# A nanobody against a transglutaminase-like protein

The target is a transglutaminase-like domain-containing protein from Fibrobacteraceae, and the sequence here may be one domain of it.

Target sequence: MTDLTANAPFTKLAKEKGVTTWEALKDYVANLPYGRTSNPKDLSLVLQEGRGTCSGKHAILACIAKENSIPDVHLMVSAFKMSAESTPKVQDVLEHFHLDYIPEAHCYLKENGKFEDYTRPGKFIEDFENTILDTKELTDPENVAVEKTAYHKQFIEKWLDEMFLPYSPEEMWRIREACIMSLSE

Starting nanobody (VHH): DVQLVESGGGLVQAGGSLRLSCAASGFTISDILVYWGRQAPGKGREWVSFILGPGGLTAYASSVKGRFTISRDNAKNTLYLQMNNLKPEDTALYYCAKLNDDDGEIGGSWGQGTQVTVSS

Folding the sequences together gives this model.
């Protein structure tokens, strides 16, 4: 059990919520409602608004781990296959554009060499590791929104070229947005 | 302020036509993906149609292809959906939406929607 004792801005926000240990913080964040904050570029809003996506949730954890010198906590992003098999709701968009899948991005932590996902209670998707196309460490958690988007767009650009697909990077990004809209409930 | 205002819904008999409008303010419609979605009673939201980028590439859900036509008028900053040969299954709240693409996360701005009811 690791006490959060740092005199630092994100740690102070966690303490204001009554969260005083690293273990409690991870559980607290995982149980926050999934959702976009009013400004994803301001990571403090994950705690202040009490919600976050995979990027915001894992970035705030990485920031607090750094503030408290917790070792071997790494913010990761993976490009993975979002297909009709794994994600049935995107089937109509994929079929319209003659795609087998779209590379989507997911953030998580690597703690002491192990995959750990605090997006929500339970699994992100079944058999996630077998869908992974590429993995990168994000080195500036406070800039996660920019770094994740840049990584994701760069991966899509390379993937389009490798697959000889007839879409520009901008067109593929918009097709990806249509897939994301199809996941809305 | 970003604002999307839908109009043109109503009650129509099967086989009829309606033209929906989505007036946008606070952003330029040609610069950002804006699309039509719908939500039938007791069901989740589904995409209907969008128009891509400056080239104007259009896409349609399989359920509406050949019957619906999306267009935009950049001078009026307005998105349109021409709906022909309407079926009872098309009954839904129709809305236009833009995604916030700063970080590719789910979220964005939606209009309040315009009700389309297709009677048999």
């Amino acid at each position: 059990m690791t006490d959060l004792t740092a005199n630092a801005p994100f740690t102070k926000l966690a303490k204001e919520k009554g969260v005083t240990t690293w273990e409690a913080l991870k559980d607290y964040v995982a149980n926050l409602p999934y959702g976009r904050t009013s400004n994803p570029k301001d990571l403090s809003l994950v705690l202040q608004e009490g919600r976050g996506t995979c990027s915001g949730k894992h970035a705030i954890l990485a920031c607090i781990a750094k503030e408290n010198s917790i070792p071997d906590v790494h913010l990761m992003v993976s490009a993975f296959k979002m297909s009709a098999e794994s994600t049935p709701k995107v089937q109509d968009v994929l079929e319209h554009f003659h795609l087998d899948y779209i590379p989507e991005a997911h953030c998580y932590l690597k703690e002491n060499g192990k995959f750990e996902d605090y997006t929500r209670p339970g699994k992100f998707i079944e058999d996630f590791e077998n869908t992974i196309l590429d993995t990168k460490e994000l080195t500036d958690p406070e800039n996660v929104a920019v770094e994740k988007t840049a990584y994701h767009k760069q991966f899509i650009e390379k993937w389009l070229d490798e697959m000889f697909l007839p879409y520009s990077p901008e067109e593929m990004w918009r097709i990806r947005e249509a897939c994301i809209m199809s996941l809305s409930e | 302020d970003v604002q999307l205002v839908e109009s043109g819904g109503g009650l129509v008999q099967a086989g009829g036509s309606l033209r929906l409008s989505c007036a946008a303010s606070g952003f330029t419609i040609s610069d950002i993906l804006v699309y039509w979605g719908r939500q039938a009673p007791g069901k989740g939201r589904e995409w209907v149609s969008f128009i891509l980028g400056p080239g104007g590439l259009t896409a349609y859900a399989s359920s509406v292809k050949g019957r619906f036509t999306i267009s935009r008028d950049n001078a009026k900053n307005t998105l349109y959906l021409q709906m022909n040969n309407l079926k009872p299954e098309d009954t839904a709240l129709y809305y236009c939406a833009k995604l916030n693409d700063d970080d590719g996360e789910i979220g964005g701005s939606w209009g309040q929607g315009t009700q389309v009811t297709v009677s048999s």

The site is mostly helical. The binder's CDR1, CDR2 and framework rest on target helices spanning Asp92 to Phe97 and Arg174 to Met181. Its CDR3 also reaches target Arg36, Pro40 and Thr53 in loops, and the helix from Ala145 to Thr149. Residues are numbered sequentially along each chain, not by an antibody scheme.

All structures and binding effects here are computed, not measured. Each variant is compared with the baseline, the best design so far.

## 1. Position 32

Threonine goes in place of binder Ile32, a CDR1 residue with no steady target contact. This variant is predicted to show weaker binding than the baseline, and it is dropped. No reliable pose emerges, so contacts cannot explain the loss. Isoleucine may help support the loop from within.

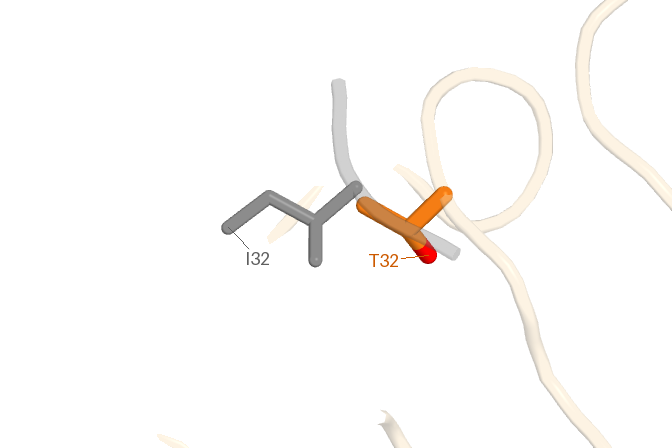
Threonine in place of binder Ile32, with the old side chain gray and the new one orange; target residues, blue in close-ups, are too distant to appear here. Dashes in these pictures mark polar contacts in a single prediction; the text counts only contacts that most of the models share.

## 2. Position 103

Valine goes in place of binder Asp103 in CDR3, which forms a salt bridge with target Arg36 and lies against Pro40 and Ala145. After this swap, the binder is expected to bind more loosely, so the baseline stands. The variant's placement is uncertain. Valine plausibly gives up the polar interaction without reaching far enough to add useful packing.

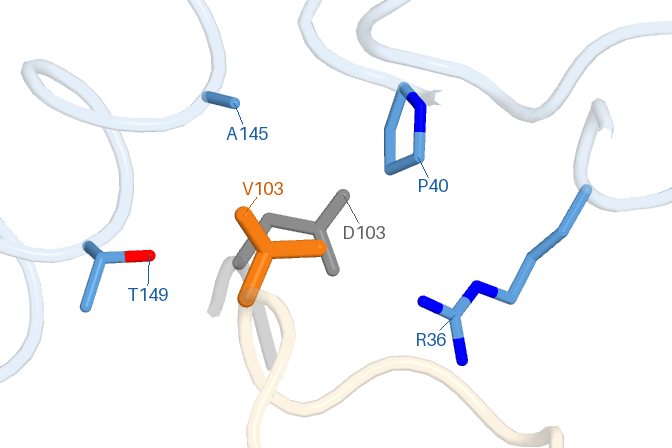
Valine in place of binder Asp103, with target Arg36, Pro40, Ala145 and Thr149.

## 3. Positions 106 and 108

The binder's CDR3 takes valine in place of Ile106, which rests on target Ile180, and alanine in place of Gly108, which has no steady contact. The computed binding outlook is likely positive, and both swaps enter the baseline.

The pose shifts. Binder Val106 now meets target Arg36, as does the backbone of binder Asn100 through a hydrogen bond. Binder Leu33 moves from target Arg174 to Ala178, and binder Leu99 gains target Met181, though some other contacts lapse. Better hydrophobic seating may explain the gain, but neither swap can be credited alone.

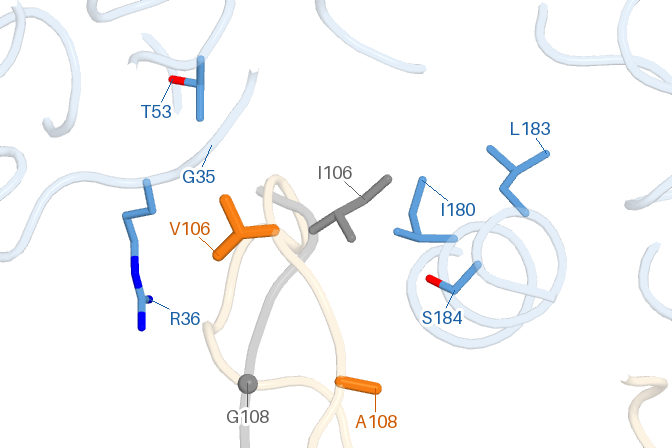
Valine in place of binder Ile106 and alanine in place of Gly108, with target residues including Arg36, Thr53 and Ile180.

## 4. Positions 52 and 97

The binder takes tyrosine in place of Leu52 in CDR2 and valine in place of Ala97 in CDR3. The leucine nestles among target Phe97, Arg174 and Ile175, while the alanine grazes target Met181. This variant is predicted to bind more weakly than the baseline, and neither swap is kept. It has no dependable pose. Both side chains grow, so either could cause crowding.

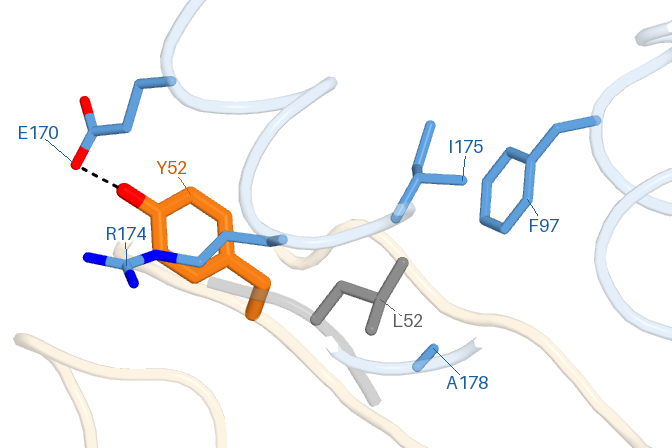
Tyrosine in place of binder Leu52, with target residues including Phe97, Arg174 and Ile175.

## 5. Positions 50 and 97

Tryptophan goes in place of binder Phe50, a CDR2 residue lying on target Ala178, and phenylalanine in place of binder Ala97, at the edge of target Met181. After these swaps, the binder is expected to bind far more loosely, and both are discarded. The complex cannot be modelled with confidence. The added aromatic bulk may exceed the available room, at one position or both.

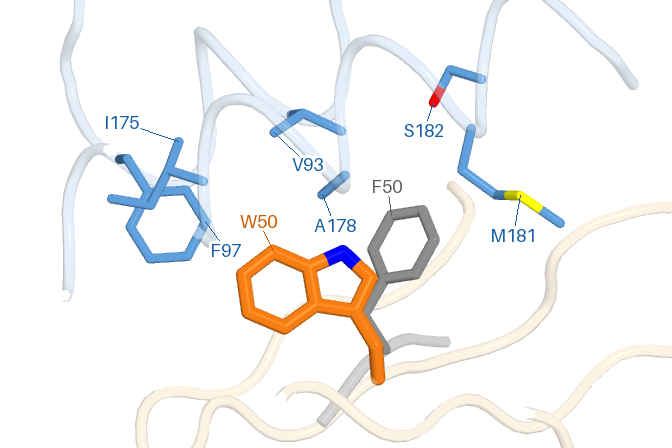
Tryptophan in place of binder Phe50, with target residues including Val93, Phe97, Ala178 and Met181.

## 6. Positions 53 and 101

The binder takes tyrosine in place of Gly53 in CDR2 and glutamate in place of Asp101 in CDR3. The glycine skims target Arg174, and the aspartate forms a salt bridge with target Arg36. The modelled binding outlook is likely negative, so the baseline stays.

Binder Tyr53 only brushes target Glu170 and Arg174. Binder Glu101 loses the salt bridge and sits near the like-charged target Glu177, while neighboring CDR3 backbone hydrogen bonds disappear. Trading attraction for repulsion could explain the loss, though the tyrosine may contribute.

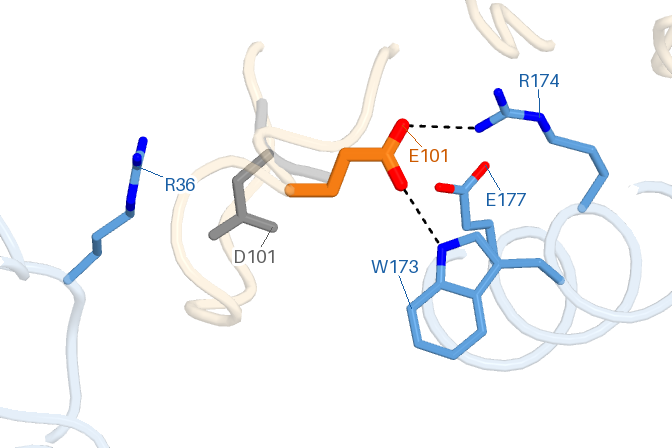
Glutamate in place of binder Asp101, with target Arg36, Trp173, Arg174 and Glu177.

## 7. Positions 101 and 103

Serine goes in place of binder Asp101, the partner of target Arg36, and lysine in place of binder Asp103, whose backbone hydrogen-bonds to target Arg176. This variant is predicted to show much weaker binding than the baseline, and it is set aside. No trustworthy pose results. Removing two acids and adding a positive charge near target arginines is plausibly unfavorable, but the swaps cannot be separated.

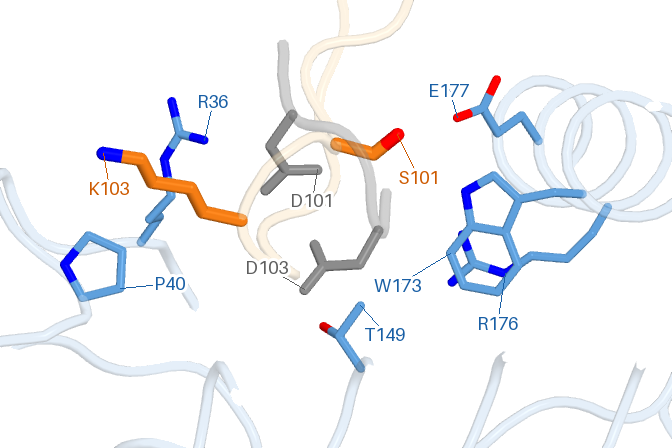
Serine in place of binder Asp101 and lysine in place of Asp103, laid onto the earlier design's pose, with target residues including Arg36, Arg176 and Glu177.

## 8. Positions 34 and 52

Threonine goes in place of binder Val34, a CDR1 residue without steady contact, and methionine in place of binder Leu52, which touches target Phe97, Arg174 and Ile175. After these swaps, the binder is expected to bind about as before, and neither is adopted.

Threonine stays off the target and methionine keeps the leucine's partners, while a shifted pose trades contacts elsewhere. A flexible hydrophobic chain of similar size seems acceptable at position 52.

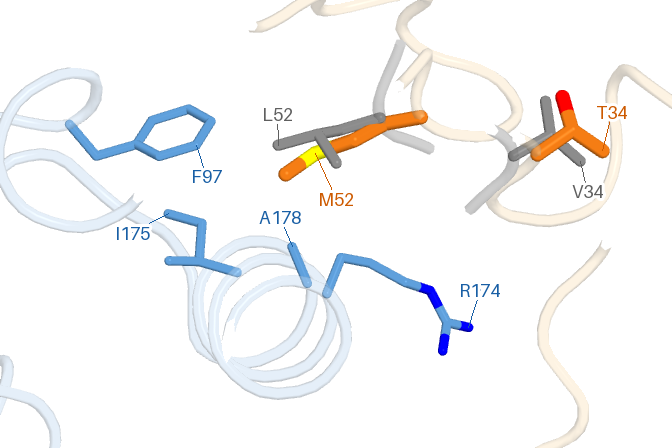
Methionine in place of binder Leu52 and threonine in place of Val34, with target Phe97, Arg174, Ile175 and Ala178.

## 9. Position 105

Isoleucine goes in place of binder Glu105 in CDR3, which hydrogen-bonds to target Thr53 and Ser55 and forms a salt bridge with target Lys148. The computed binding outlook is likely negative, and glutamate stays. The new contacts are uncertain, but a hydrocarbon side chain cannot make those polar bonds, which may account for the loss.

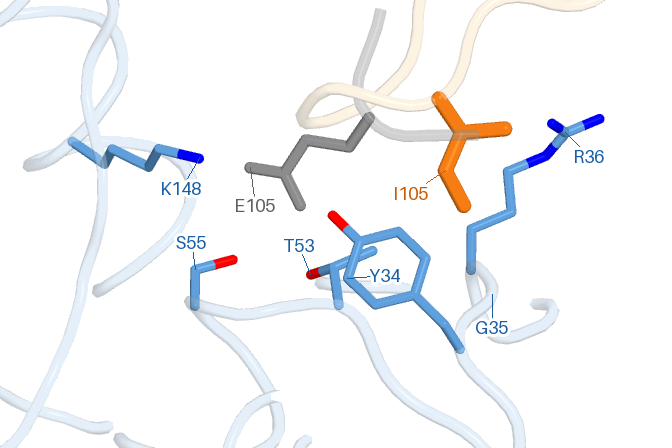
Isoleucine in place of binder Glu105, with target residues including Thr53, Ser55 and Lys148.

## 10. Position 59

Tyrosine goes in place of binder Ala59 in CDR2, which sits against target His96 and Phe97. The tyrosine variant is predicted to show weaker binding than the baseline and is not kept. It finds no convincing pose. Where a methyl group already reaches the target, a large ring may push the surfaces apart.

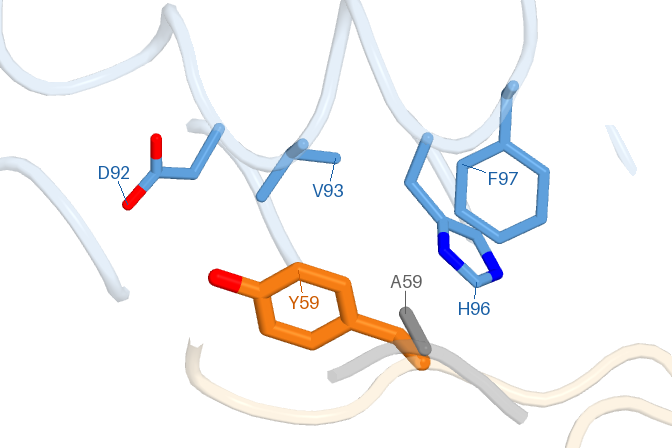
Tyrosine in place of binder Ala59, with target Asp92, Val93, His96 and Phe97.

## 11. Position 55

Arginine goes in place of binder Gly55, a CDR2 residue with no lasting target contact. After this swap, the binder is expected to bind much tighter, and the variant becomes the baseline.

The arginine forms a salt bridge with target Glu171 and a hydrogen bond to the backbone of target Pro166. The pose shifts, bringing binder Trp47 and Phe50 onto target Met181 while some CDR3 backbone bonds are lost. The long, positive side chain probably adds an anchor that glycine cannot supply.

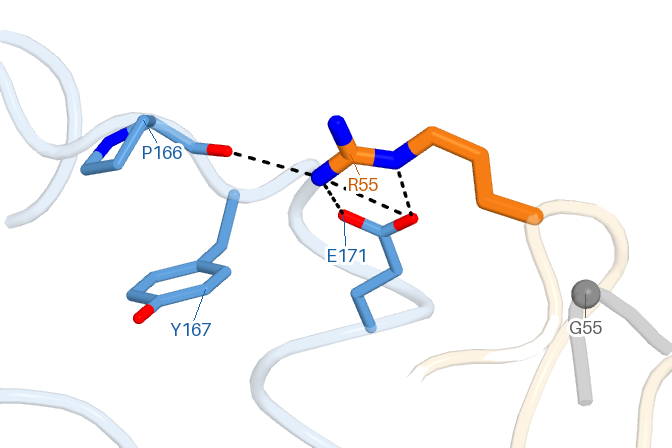
Arginine in place of binder Gly55, with target Pro166, Tyr167 and Glu171.

## 12. Position 104

Arginine goes in place of binder Gly104 in CDR3, whose backbone hydrogen-bonds to target Arg176. The modelled binding outlook is likely negative, so glycine remains.

In a shifted pose, the arginine lies against target Phe124 and the backbone bond is gone. Binder Asp101 loses its hydrogen bond to target Trp173, and binder Asp102 its salt bridge with target Arg36. The loop may need glycine's small size or flexibility to seat itself.

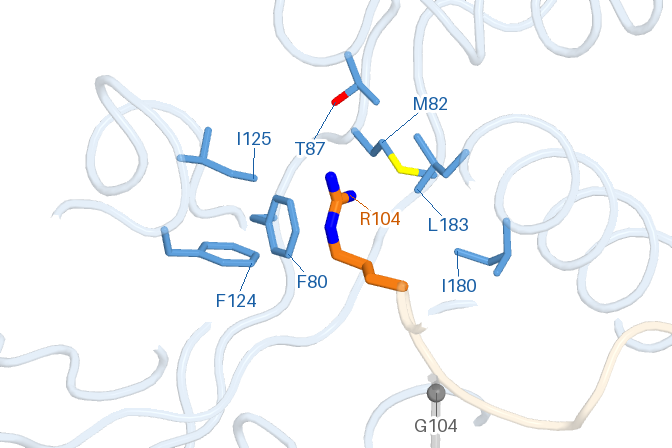
Arginine in place of binder Gly104, with the old binder laid onto the new pose and target residues including Phe80, Phe124 and Ile180.

## 13. Positions 50 and 105

The binder takes valine in place of Phe50 and aspartate in place of Glu105. The ring now spans target Val93, Phe97, Ala178 and Met181, and the glutamate lies along target Arg36 and Thr53. This variant is predicted to bind more weakly than the baseline, and it is dropped.

Valine scarcely reaches target Ala178, and aspartate only grazes target Gly35, Arg36 and Thr53. Both appear too short, though their separate costs are unknown.

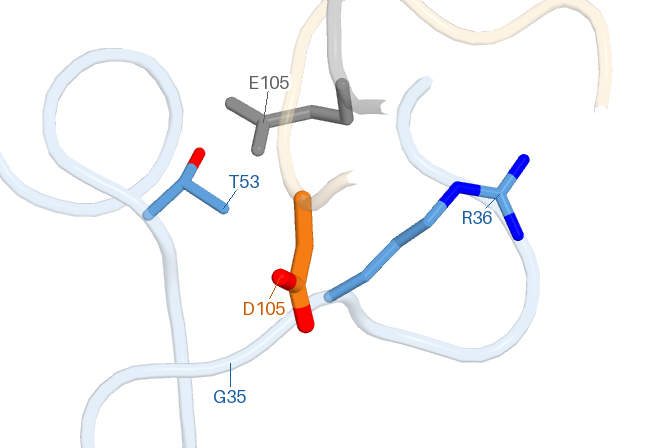
Aspartate in place of binder Glu105, with the old binder laid onto the new pose and target Gly35, Arg36 and Thr53.

## 14. Position 103

Tyrosine goes in place of binder Asp103, which now touches target Ala145 and makes a backbone hydrogen bond to target Thr149. After this swap, the binder is expected to bind tighter, and tyrosine joins the baseline.

It keeps both contacts and adds packing against target Pro40, Lys41 and Val146. Binder Asp102 exchanges its salt bridge with target Arg36 for contact with Pro40. The ring probably covers a patch too broad for valine, although valine was tried on a different baseline.

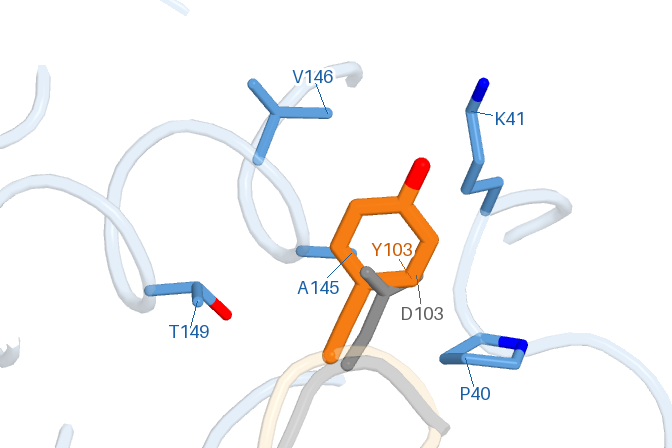
Tyrosine in place of binder Asp103, with target Pro40, Lys41, Ala145, Val146 and Thr149.

## 15. Position 58

Glutamine goes in place of binder Thr58 in CDR2, whose backbone hydrogen-bonds to target His96. The computed binding outlook is likely neutral, and threonine stays. Glutamine makes the same bond, which suggests that the side chain matters little when the main chain provides the contact.

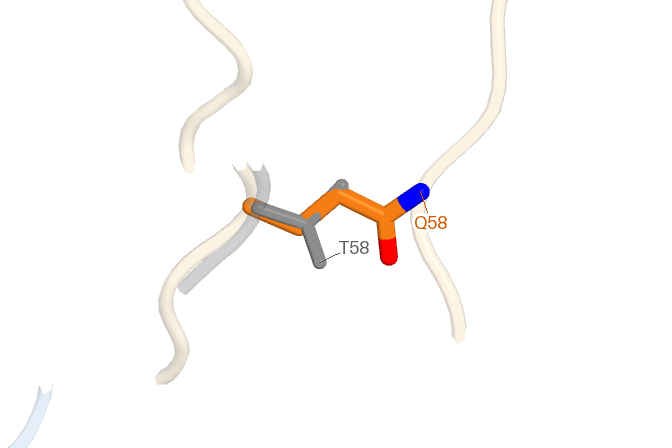
Glutamine in place of binder Thr58, with no target residue close enough to draw.

## 16. Positions 55 and 99

Leucine goes in place of binder Arg55, which bonds to target Pro166 and Glu171, and phenylalanine in place of binder Leu99 in CDR3, which rests on target Glu177 and Met181. This variant is predicted to show far weaker binding than the baseline, and neither swap is retained.

Binder Leu55 touches target Glu171 but makes neither polar bond. Binder Phe99 adds target Ile180, while binder Tyr35 loses its hold on target Glu185. Losing the arginine anchor is a likely cause, though the larger ring may share the blame.

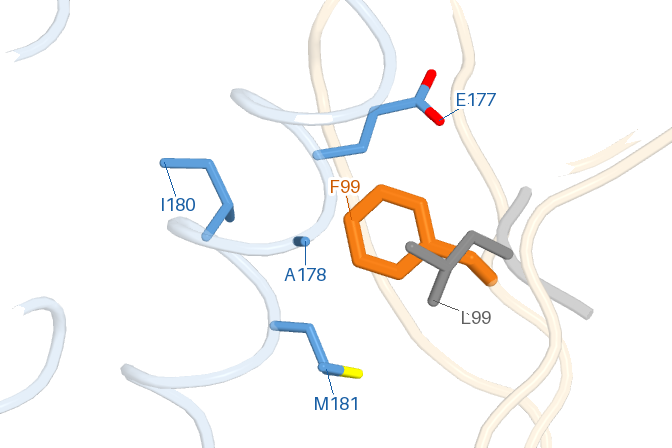
Phenylalanine in place of binder Leu99, with target Glu177, Ala178, Ile180 and Met181.

## 17. Position 31

Glycine goes in place of binder Asp31 in CDR1, whose backbone hydrogen-bonds to target Arg174. After this swap, the binder is expected to bind about as before, so the baseline is unchanged. The bond persists, binder Ile32 gains target Arg174, and binder Leu52 loses target Glu171. The acidic side chain appears dispensable.

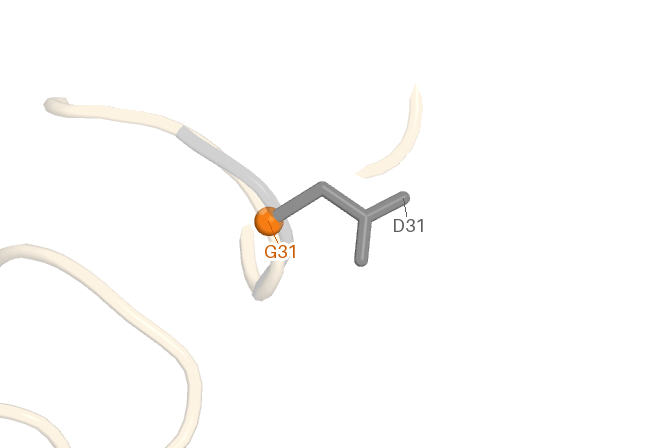
Glycine in place of binder Asp31, with no target residue near enough to show.

## The best design

The best design is variant 14, predicted to bind far better than the start, with a confidently modelled interface. It carries arginine in place of Gly55, tyrosine in place of Asp103, valine in place of Ile106 and alanine in place of Gly108.

Final sequence: DVQLVESGGGLVQAGGSLRLSCAASGFTISDILVYWGRQAPGKGREWVSFILGPRGLTAYASSVKGRFTISRDNAKNTLYLQMNNLKPEDTALYYCAKLNDDYGEVGASWGQGTQVTVSS

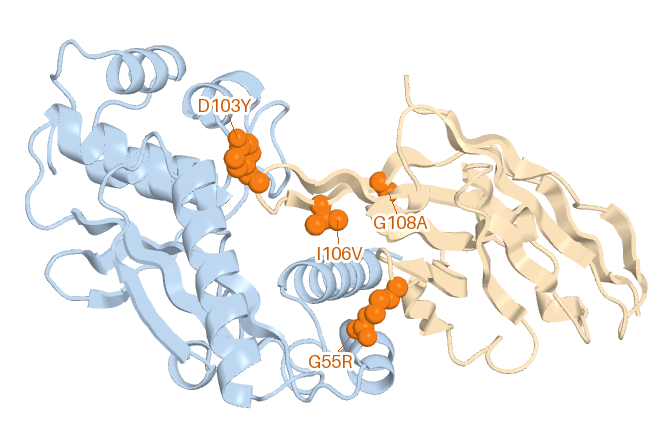
The whole final complex, with the target pale blue, the binder pale orange and the side chains that differ from the start as orange spheres.

## What this target wants from a binder

The predictions favor a closely fitted hydrophobic center. Binder Leu33, Trp47, Phe50, Leu52 and Leu99 together cover target Val93, Phe97, Ile175, Ala178 and Met181. Phenylalanine suits binder position 50, leucine or methionine suits 52, and a small side chain suits 59. Beside this center, binder Tyr35 and Tyr95 hydrogen-bond to target Glu185.

At the edges, the predictions favor arginine at binder position 55, reaching target Glu171 and the Pro166 backbone, and tyrosine at 103, spanning target Pro40 and Val146. The binder's CDR3 also fares best with Asp101, the compact Gly104 and the long, polar Glu105 beside target Thr53. Binder Val106, which ends up against target Glu177 and Ile180, is supported only as a pair with Ala108. Binder positions 31 and 58 act through their backbones and tolerate the swaps tried.

The predictions disfavor extra bulk at binder positions 59 and 104, threonine at 32, valine at 103 and isoleucine at 105. With less certainty, because the swaps come in pairs, they also argue against larger side chains at 50, 52 or 97, shorter ones at 50 or 105, and a more positive CDR3 near target Arg36 and Arg176.